# Mutational analysis of an antibody Fv against a DUF4124 domain-containing protein

## Sequences and site

The target is a DUF4124 domain-containing protein from Betaproteobacteria, represented by this sequence: MSVFRKCLLLNMLLVVTLSNAEPASWYKWRSKLNAHVTCSQTSPGEGWEQLAQAYLDARCERPKPH

The starting Fv has these heavy and light chains: VH: EVQLVESGGGLVQPGGSLRLSCAASGFTDSFNVIHWVRQAPGKGLEWVAAILASDGKTYYADSVKGRFTISADTSKNTAYLQMNSLRAEDTAVYYCSRVISAYQDEVWGQGTLVTVSS VL: DIQMTQSPSSLSASVGDRVTITCRASQDIEEFLAWYQQKPGKAPKLLIYSASSRASGVPSRFSGSRSGTDFTLTISSLQPEDFATYYCQQDLRPPFTFGQGTKVEIK

Backbone model:
């Protein structure tokens, strides 16, 4: 069995591991205009600021490990 | 004990100007966000403008953009609404309001009447 | 801009009746809807914030609910002091638009 075939199998494993994507994080957002808070992956709109803690879930209940 | 008081309303001709004041008293937290809301006689509520006093960022309804300017003087705990190029449809009672965010409560003033008429 | 369509524009009801007022947002506003009560000659009073949370001192007969972009204010047992005009307002982002109002008259 040639060294060439072993290199090909290793490349297939690297491609598989590199193609795995991590889900986007969830954050708490606070409105500067009325102090509302929501959990979102993206800005809810003008006047909202992102808080620092990342979360794994859509309810912002499971903090993402540092 | 917490109070907002509007002043500066009156009768003005079309194309004229007025400056409204919203004086805050009895608040224990920092001056933050003041809103202006108006109500034409016999009509519904219309949001007009807001200012975030901490950075001076301002927001306007399309109906007043370019004609009205909201400002704040944090040393006097007072917000202002400069109204220029007034029209008959600007006739309304003008209220100021502020959110007490710790309790999700609001404080409103008594309103000041602006009448734009020949 | 986000438009708020409120219905009915007026209604008459008897003391003790269940009253329902609806408001529809022209786009998704999440739960960021407030309900106000206004009596003649007075400033508006906040009743409900975040679609379903009662403001301080508001009687438990007032409740709010949400289904998508449809919002409902319910008065479970109408009292004489509930004779007023009611407004919804979206407070997700400026301009913070109001519905046109619902006048509640006691028979």
């Amino acid at each position: 069995m040639s060294v060439f075939r072993k290199c090909l199998l290793l490349n297939m494993l690297l491609v598989v591991t590199l193609s795995n994507a991590e889900p986007a994080s969830w954050y708490k957002w606070r409105s500067k205009l009325n102090a509302h808070v929501t959990c979102s992956q993206t800005s809810p709109g003008e006047g909202w600021e992102q808080l620092a803690q990342a979360y794994l879930d859509a309810r912002c209940e499971r903090p993402k490990p540092h | 004990e917490v109070q907002l008081v509007e002043s500066g309303g009156g009768l003005v001709q079309p194309g004229g100007s007025l400056r409204l004041s919203c004086a805050a008293s009895g608040f224990t937290d920092s001056f933050n966000v003041i809103h202006w809301v108006r109500q034409a006689p016999g009509k519904g509520l219309e949001w007009v403008a807001a200012i975030l006093a901490s950075d001076g960022k301002t927001y306007y309804a399309d109906s007043v953009k370019g004609r009205f300017t909201i400002s704040a003087d944090t040393s006097k705990n007072t917000a202002y609404l400069q109204m220029n190029s007034l029209r008959a449809e600007d006739t309304a009672v003008y209220y100021c309001s502020r959110v007490i965010s710790a309790y999700q409560d609001e404080v409103w003033g008594q309103g000041t009447l602006v009448t734009v008429s020949s | 801009d986000i438009q708020m369509t409120q219905s009915p524009s007026s209604l008459s009801a008897s003391v003790g009746d269940r009253v329902t007022i609806t408001c529809r947002a022209s786009q998704d506003i999440e739960e960021f809807l407030a309900w106000y009560q206004q009596k003649p000659g007075k400033a508006p009073k906040l009743l409900i914030y975040s679609a379903s949370s009662r403001a301080s001192g508001v009687p438990s007969r007032f409740s709010g609910s949400r289904s998508g972009t449809d919002f409902t204010l319910t008065i479970s047992s109408l009292q004489p002091e509930d004779f007023a005009t009611y407004y919804c307002q979206q407070d997700l982002r400026p301009p913070f638009t109001f519905g046109q109002g619902t006048k509640v008259e006691i028979k």

Residues are numbered sequentially along each chain, without an antibody numbering scheme. All structures and changes in binding come from computation, not experiment.

The site comprises target strand residues Ala35 to Thr38 and Trp48, with loop residues Lys32 to Asn34, Pro44, Glu46 and Gly47. Initially, heavy Val33, heavy Tyr59, light Pro94 and light Phe96 surround target Leu33, while the light chain also engages the strands. Each step mutates the template, meaning the best design so far.

## Step 1: light Phe32Leu + light Leu92Gln

Compared with the starting design, this pair is predicted to reduce affinity. In the template, light Phe32 of CDR-L1 lies against target His36, Thr38 and Trp48, and light Leu92 of CDR-L3 meets the same tryptophan through packing and a backbone hydrogen bond. The variant cannot be placed reliably. Lost aromatic and nonpolar surface may be responsible, although the two effects cannot be separated. The template stands.

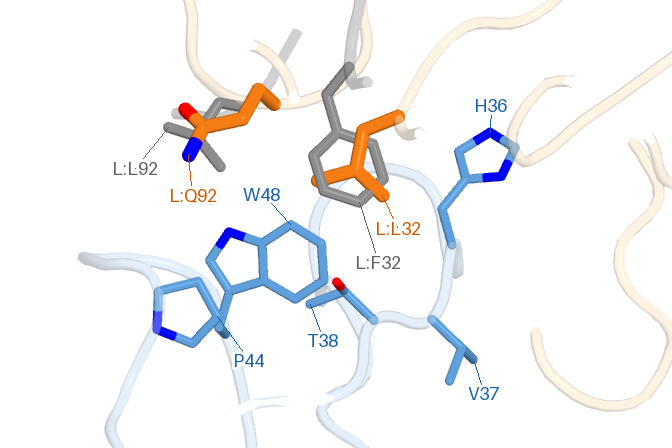
Light Phe32Leu + light Leu92Gln, with old side chains in gray, new ones in orange and target residues, including His36, Thr38 and Trp48, in blue. These views use one predicted model apiece and draw its polar contacts as dashes; the discussion ignores those that don't recur across predictions.

## Step 2: heavy Val99Pro + light Phe32Glu

Much weaker binding is computed for this pair, which is discarded. Heavy Val99 of CDR-H3 only grazes target Asn34, whereas light Phe32 covers part of the strands. The variant has no dependable pose. Glutamate would bring charge into a packed patch, and proline could distort CDR-H3.

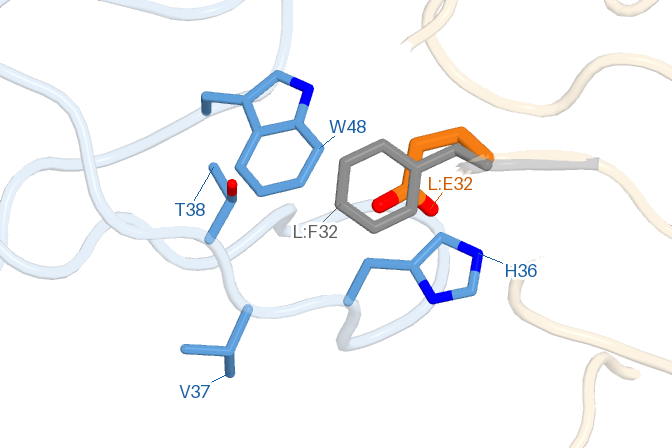
Light Phe32Glu, superimposed on the template pose, beside target His36, Thr38 and Trp48.

## Step 3: heavy Tyr59Gly + light Leu92Arg

The predicted verdict is a severely impaired binder, so the template is retained. Heavy Tyr59 of CDR-H2 rests on target Leu33 and Glu46, and glycine offers no side chain to replace it. Arginine would put a charge beside target Trp48. Either could matter, but the variant's placement is too uncertain to assign contacts.

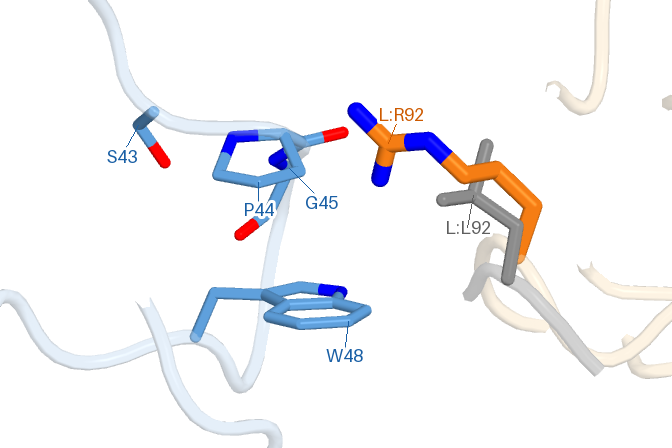
Light Leu92Arg, superimposed on the template pose, near target Pro44 and Trp48.

## Step 4: heavy Tyr59Val + heavy Ser101Asn

These mutations are expected to reduce affinity sharply, and neither is kept. No convincing complex emerges. Valine may be too short to span target Leu33 and Glu46 as tyrosine does. Heavy Ser101 merely brushes target Ala35, though its replacement may also contribute.

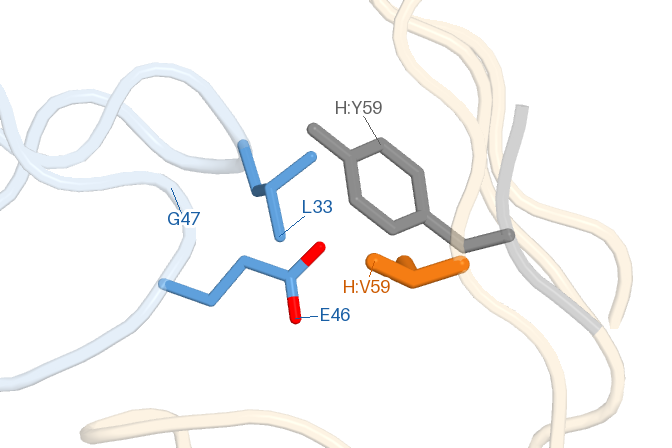
Heavy Tyr59Val beside target Leu33, Glu46 and Gly47.

## Step 5: light Leu92Phe

Tighter binding is computed for this mutation, which enters the template. Phenylalanine preserves the packing and backbone hydrogen bond with target Trp48 and also reaches target Pro44. Aromatic rings pack well against proline, so bridging these two residues probably explains the gain.

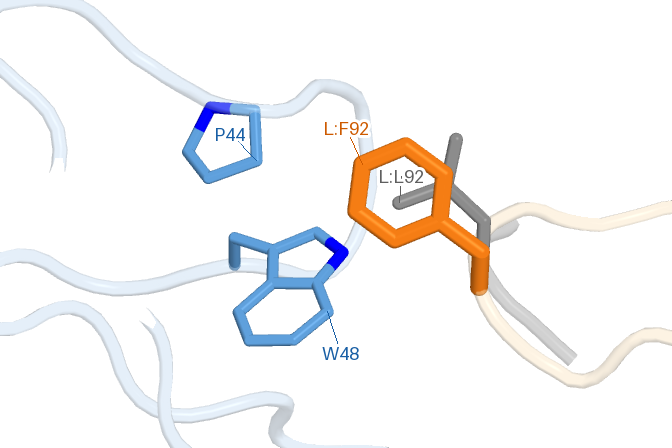
Light Leu92Phe with target Pro44 and Trp48.

## Step 6: heavy Tyr59Asn

This variant is modelled as a greatly impaired binder and is set aside. The tyrosine's packing against target Leu33 and Glu46 gives way to an unresolved binding mode. Because the mutation is made alone, it suggests that a small polar amide cannot replace the broad ring.

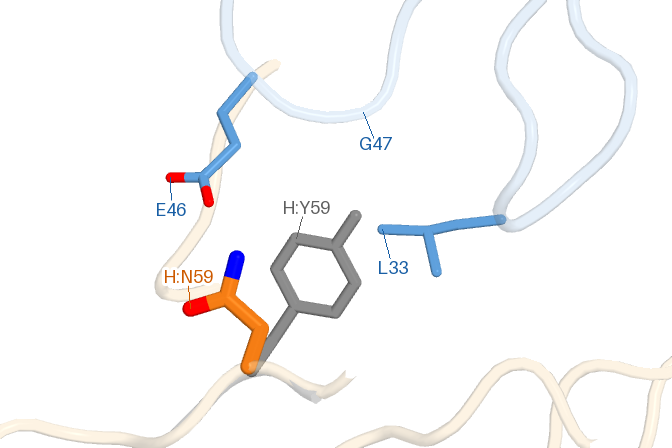
Heavy Tyr59Asn, superimposed on the template pose, near target Leu33, Glu46 and Gly47.

## Step 7: heavy Tyr59His + light Phe92Asp

Relative to the template, this pair is predicted to lower affinity greatly, and it is rejected. The variant has no trustworthy placement. Histidine is smaller and more polar than the tyrosine beside target Leu33, while aspartate seems poorly suited to the rings of target Pro44 and Trp48. Their individual costs are unknown.

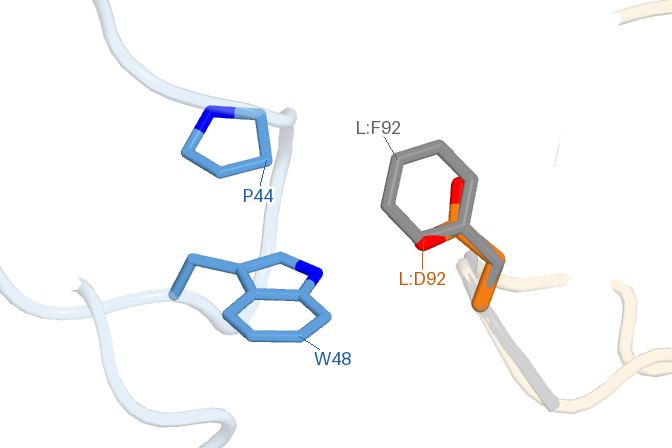
Light Phe92Asp, superimposed on the template pose, beside target Pro44 and Trp48.

## Step 8: heavy Ser101Leu + heavy Tyr103Thr

The computation gives tighter binding, and both mutations are carried forward. Heavy residue 101 exchanges a marginal contact with target Ala35 for equally marginal ones with target Asn34 and His36. Heavy residue 103 has no persistent target contact before or after. These contacts do not explain the gain, and neither mutation can be credited alone.

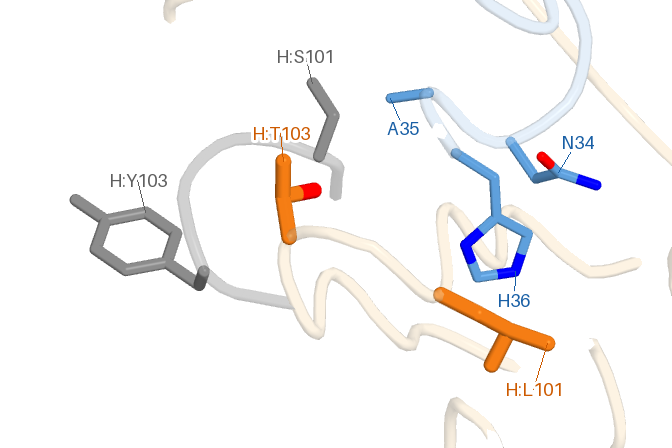
Heavy Ser101Leu + heavy Tyr103Thr near target Asn34, Ala35 and His36, with the previous binder superimposed on the new pose.

## Step 9: light Phe32Met + light Asp91Thr

The prediction is a much poorer binder, leaving the template unchanged. Light Asp91 makes a backbone hydrogen bond with target Asn34 and both packs against and hydrogen-bonds to target His36. The variant cannot be positioned with confidence. Threonine may fail to reproduce the carboxylate's bond, and flexible methionine lacks the flat face that light Phe32 presents to the strands.

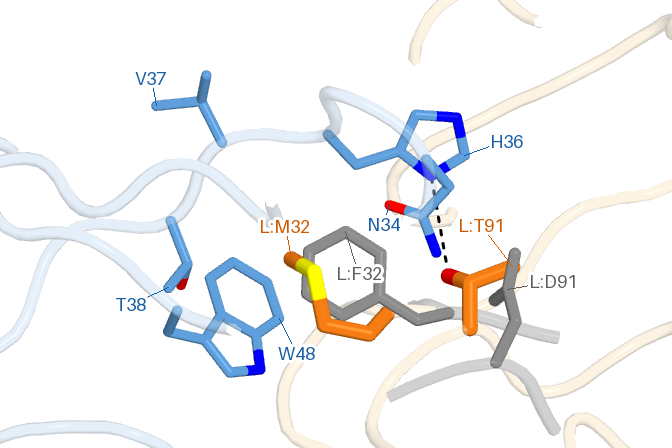
Light Phe32Met + light Asp91Thr with target Asn34, His36, Thr38 and Trp48.

## Step 10: light Leu33Val

This mutation is predicted to leave affinity about the same. Neither side chain at this CDR-L1 position contacts the target consistently, which may be why a conservative exchange is tolerated. The template keeps leucine.

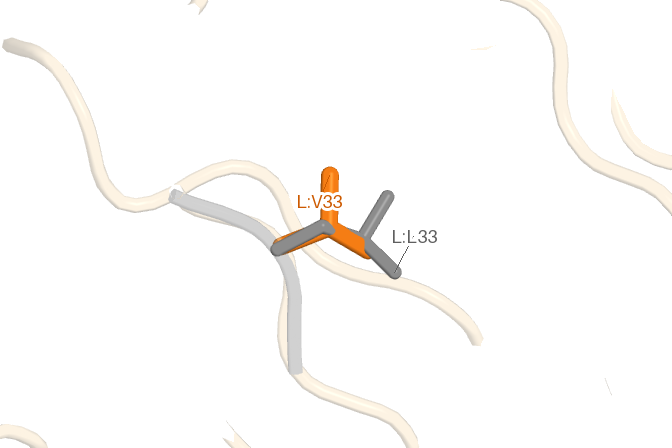
Light Leu33Val, with no target residue close enough to be drawn.

## Step 11: heavy Val99Pro

Far weaker binding is computed, and valine is retained. In the current template it skims target Leu33. Proline instead packs against target Asn34, and heavy His35 gains a hydrogen bond to the backbone of target Leu33. The added contacts do not account for the loss, which might reflect proline's restriction of the backbone at the base of CDR-H3.

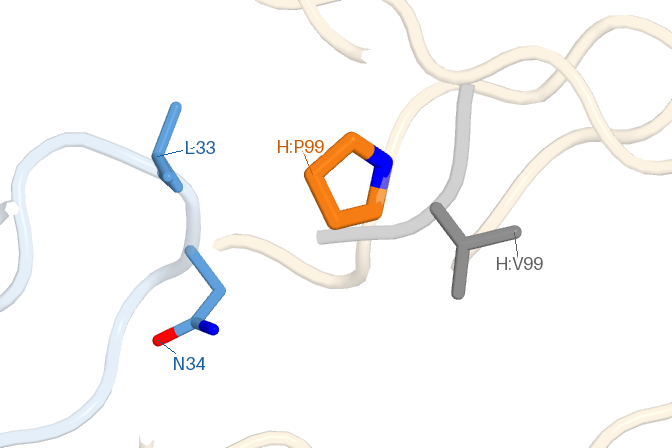
Heavy Val99Pro beside target Leu33 and Asn34.

## Step 12: heavy Tyr59Arg + heavy Ala102Val

The modelled result is a severely impaired binder, which is not adopted. Its pose is undetermined. Arginine could in principle pair with target Glu46, but it gives up the ring lying against target Leu33. Valine may also crowd target Ala35, where heavy Ala102 packs in the template.

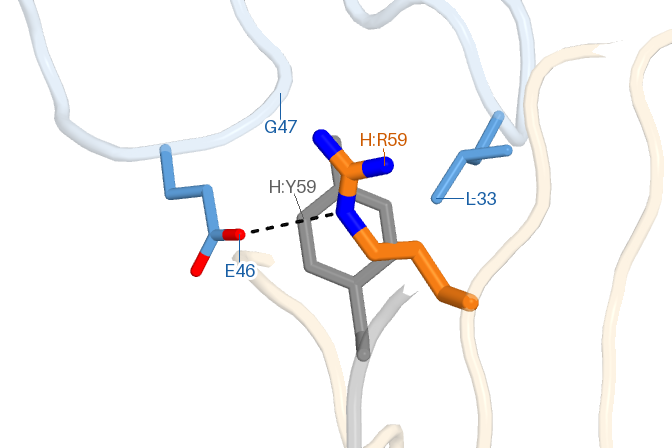
Heavy Tyr59Arg with target Leu33, Glu46 and Gly47.

## Step 13: heavy Asp55Tyr

This mutation is expected to reduce affinity greatly and is dropped. In the template, heavy Asp55 of CDR-H2 forms a salt bridge with target Lys32. Tyrosine packs against that lysine, and heavy His35 gains a hydrogen bond to the backbone of target Leu33. Neither contact appears to compensate for the lost charge pair.

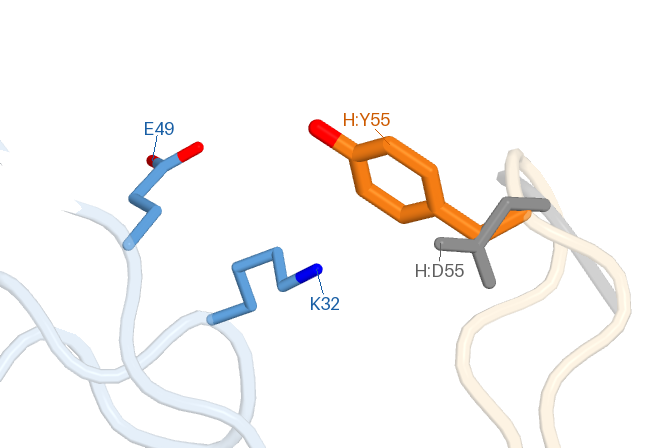
Heavy Asp55Tyr near target Lys32 and Glu49.

## Step 14: light Phe96Thr

Binding is computed to weaken, so phenylalanine stays. Its ring packs against target Leu33, which threonine scarcely reaches. Heavy Leu52 gains contact with target Leu33 and light Arg93 with target Gly45, but these apparently do not offset the missing ring.

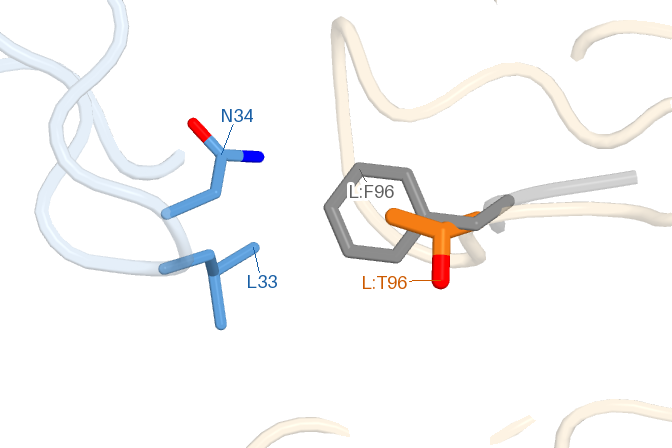
Light Phe96Thr beside target Leu33 and Asn34.

## Step 15: heavy Lys57Ser + light Pro94Val

The predicted verdict is an improved binder, which becomes the template. Heavy Lys57 grazes target Glu46, whereas serine grazes target Lys32. Light Pro94 packs against target Leu33 and Glu46, and valine touches both only lightly. The contacts offer no clear explanation. Removing positive charge near target Lys32 or relaxing CDR-L3 could help, but neither effect is isolated.

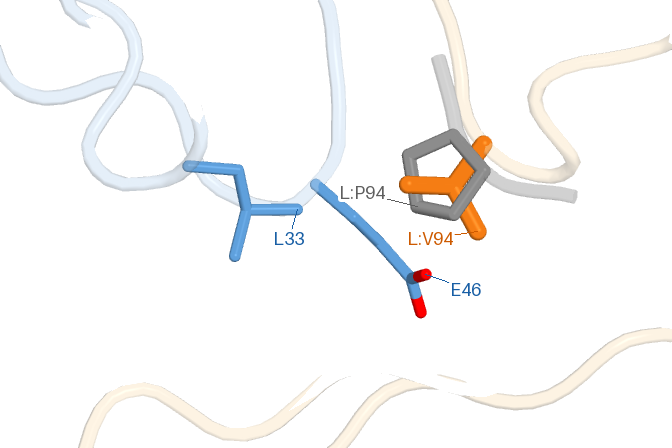
Light Pro94Val with target Leu33 and Glu46.

## The resulting design

The best design carries heavy Lys57Ser + heavy Ser101Leu + heavy Tyr103Thr + light Leu92Phe + light Pro94Val. It is predicted to bind far better than the starting Fv, and its interface is modelled with moderate confidence.

Its sequence is: VH: EVQLVESGGGLVQPGGSLRLSCAASGFTDSFNVIHWVRQAPGKGLEWVAAILASDGSTYYADSVKGRFTISADTSKNTAYLQMNSLRAEDTAVYYCSRVILATQDEVWGQGTLVTVSS VL: DIQMTQSPSSLSASVGDRVTITCRASQDIEEFLAWYQQKPGKAPKLLIYSASSRASGVPSRFSGSRSGTDFTLTISSLQPEDFATYYCQQDFRVPFTFGQGTKVEIK

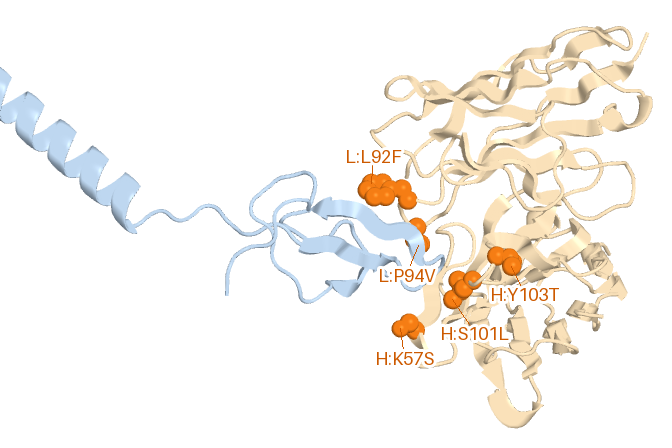
The final complex, with the target in pale blue, the binder in pale orange and side chains that differ from the start as orange spheres.

## What the target asks of a binder

The predictions favor aromatic side chains at two patches. Heavy Tyr59 and light Phe96 flank target Leu33, assisted by heavy Val33. Light Phe32 and light Phe92 share target Trp48, the former also covering target His36 and Thr38 and the latter reaching target Pro44. Single mutations support three of these rings, whereas light Phe32 is only ever changed alongside another residue.

Around these patches, the models favor matched polar partners, most clearly acidic heavy Asp55 opposite target Lys32. Light Asp91 hydrogen-bonds to target His36 and light Glu30 to target Thr38. In the final complex, heavy His35 and light Arg93 also bond to the target backbone at Leu33 and Pro44, respectively. None of these four binder residues is tested alone.

The predictions argue against replacing the interface rings with smaller or charged side chains, removing the charge at heavy position 55, or placing proline at heavy position 99. Positions with little target contact may offer room for improvement, provided the aromatic packing and the salt bridge are preserved.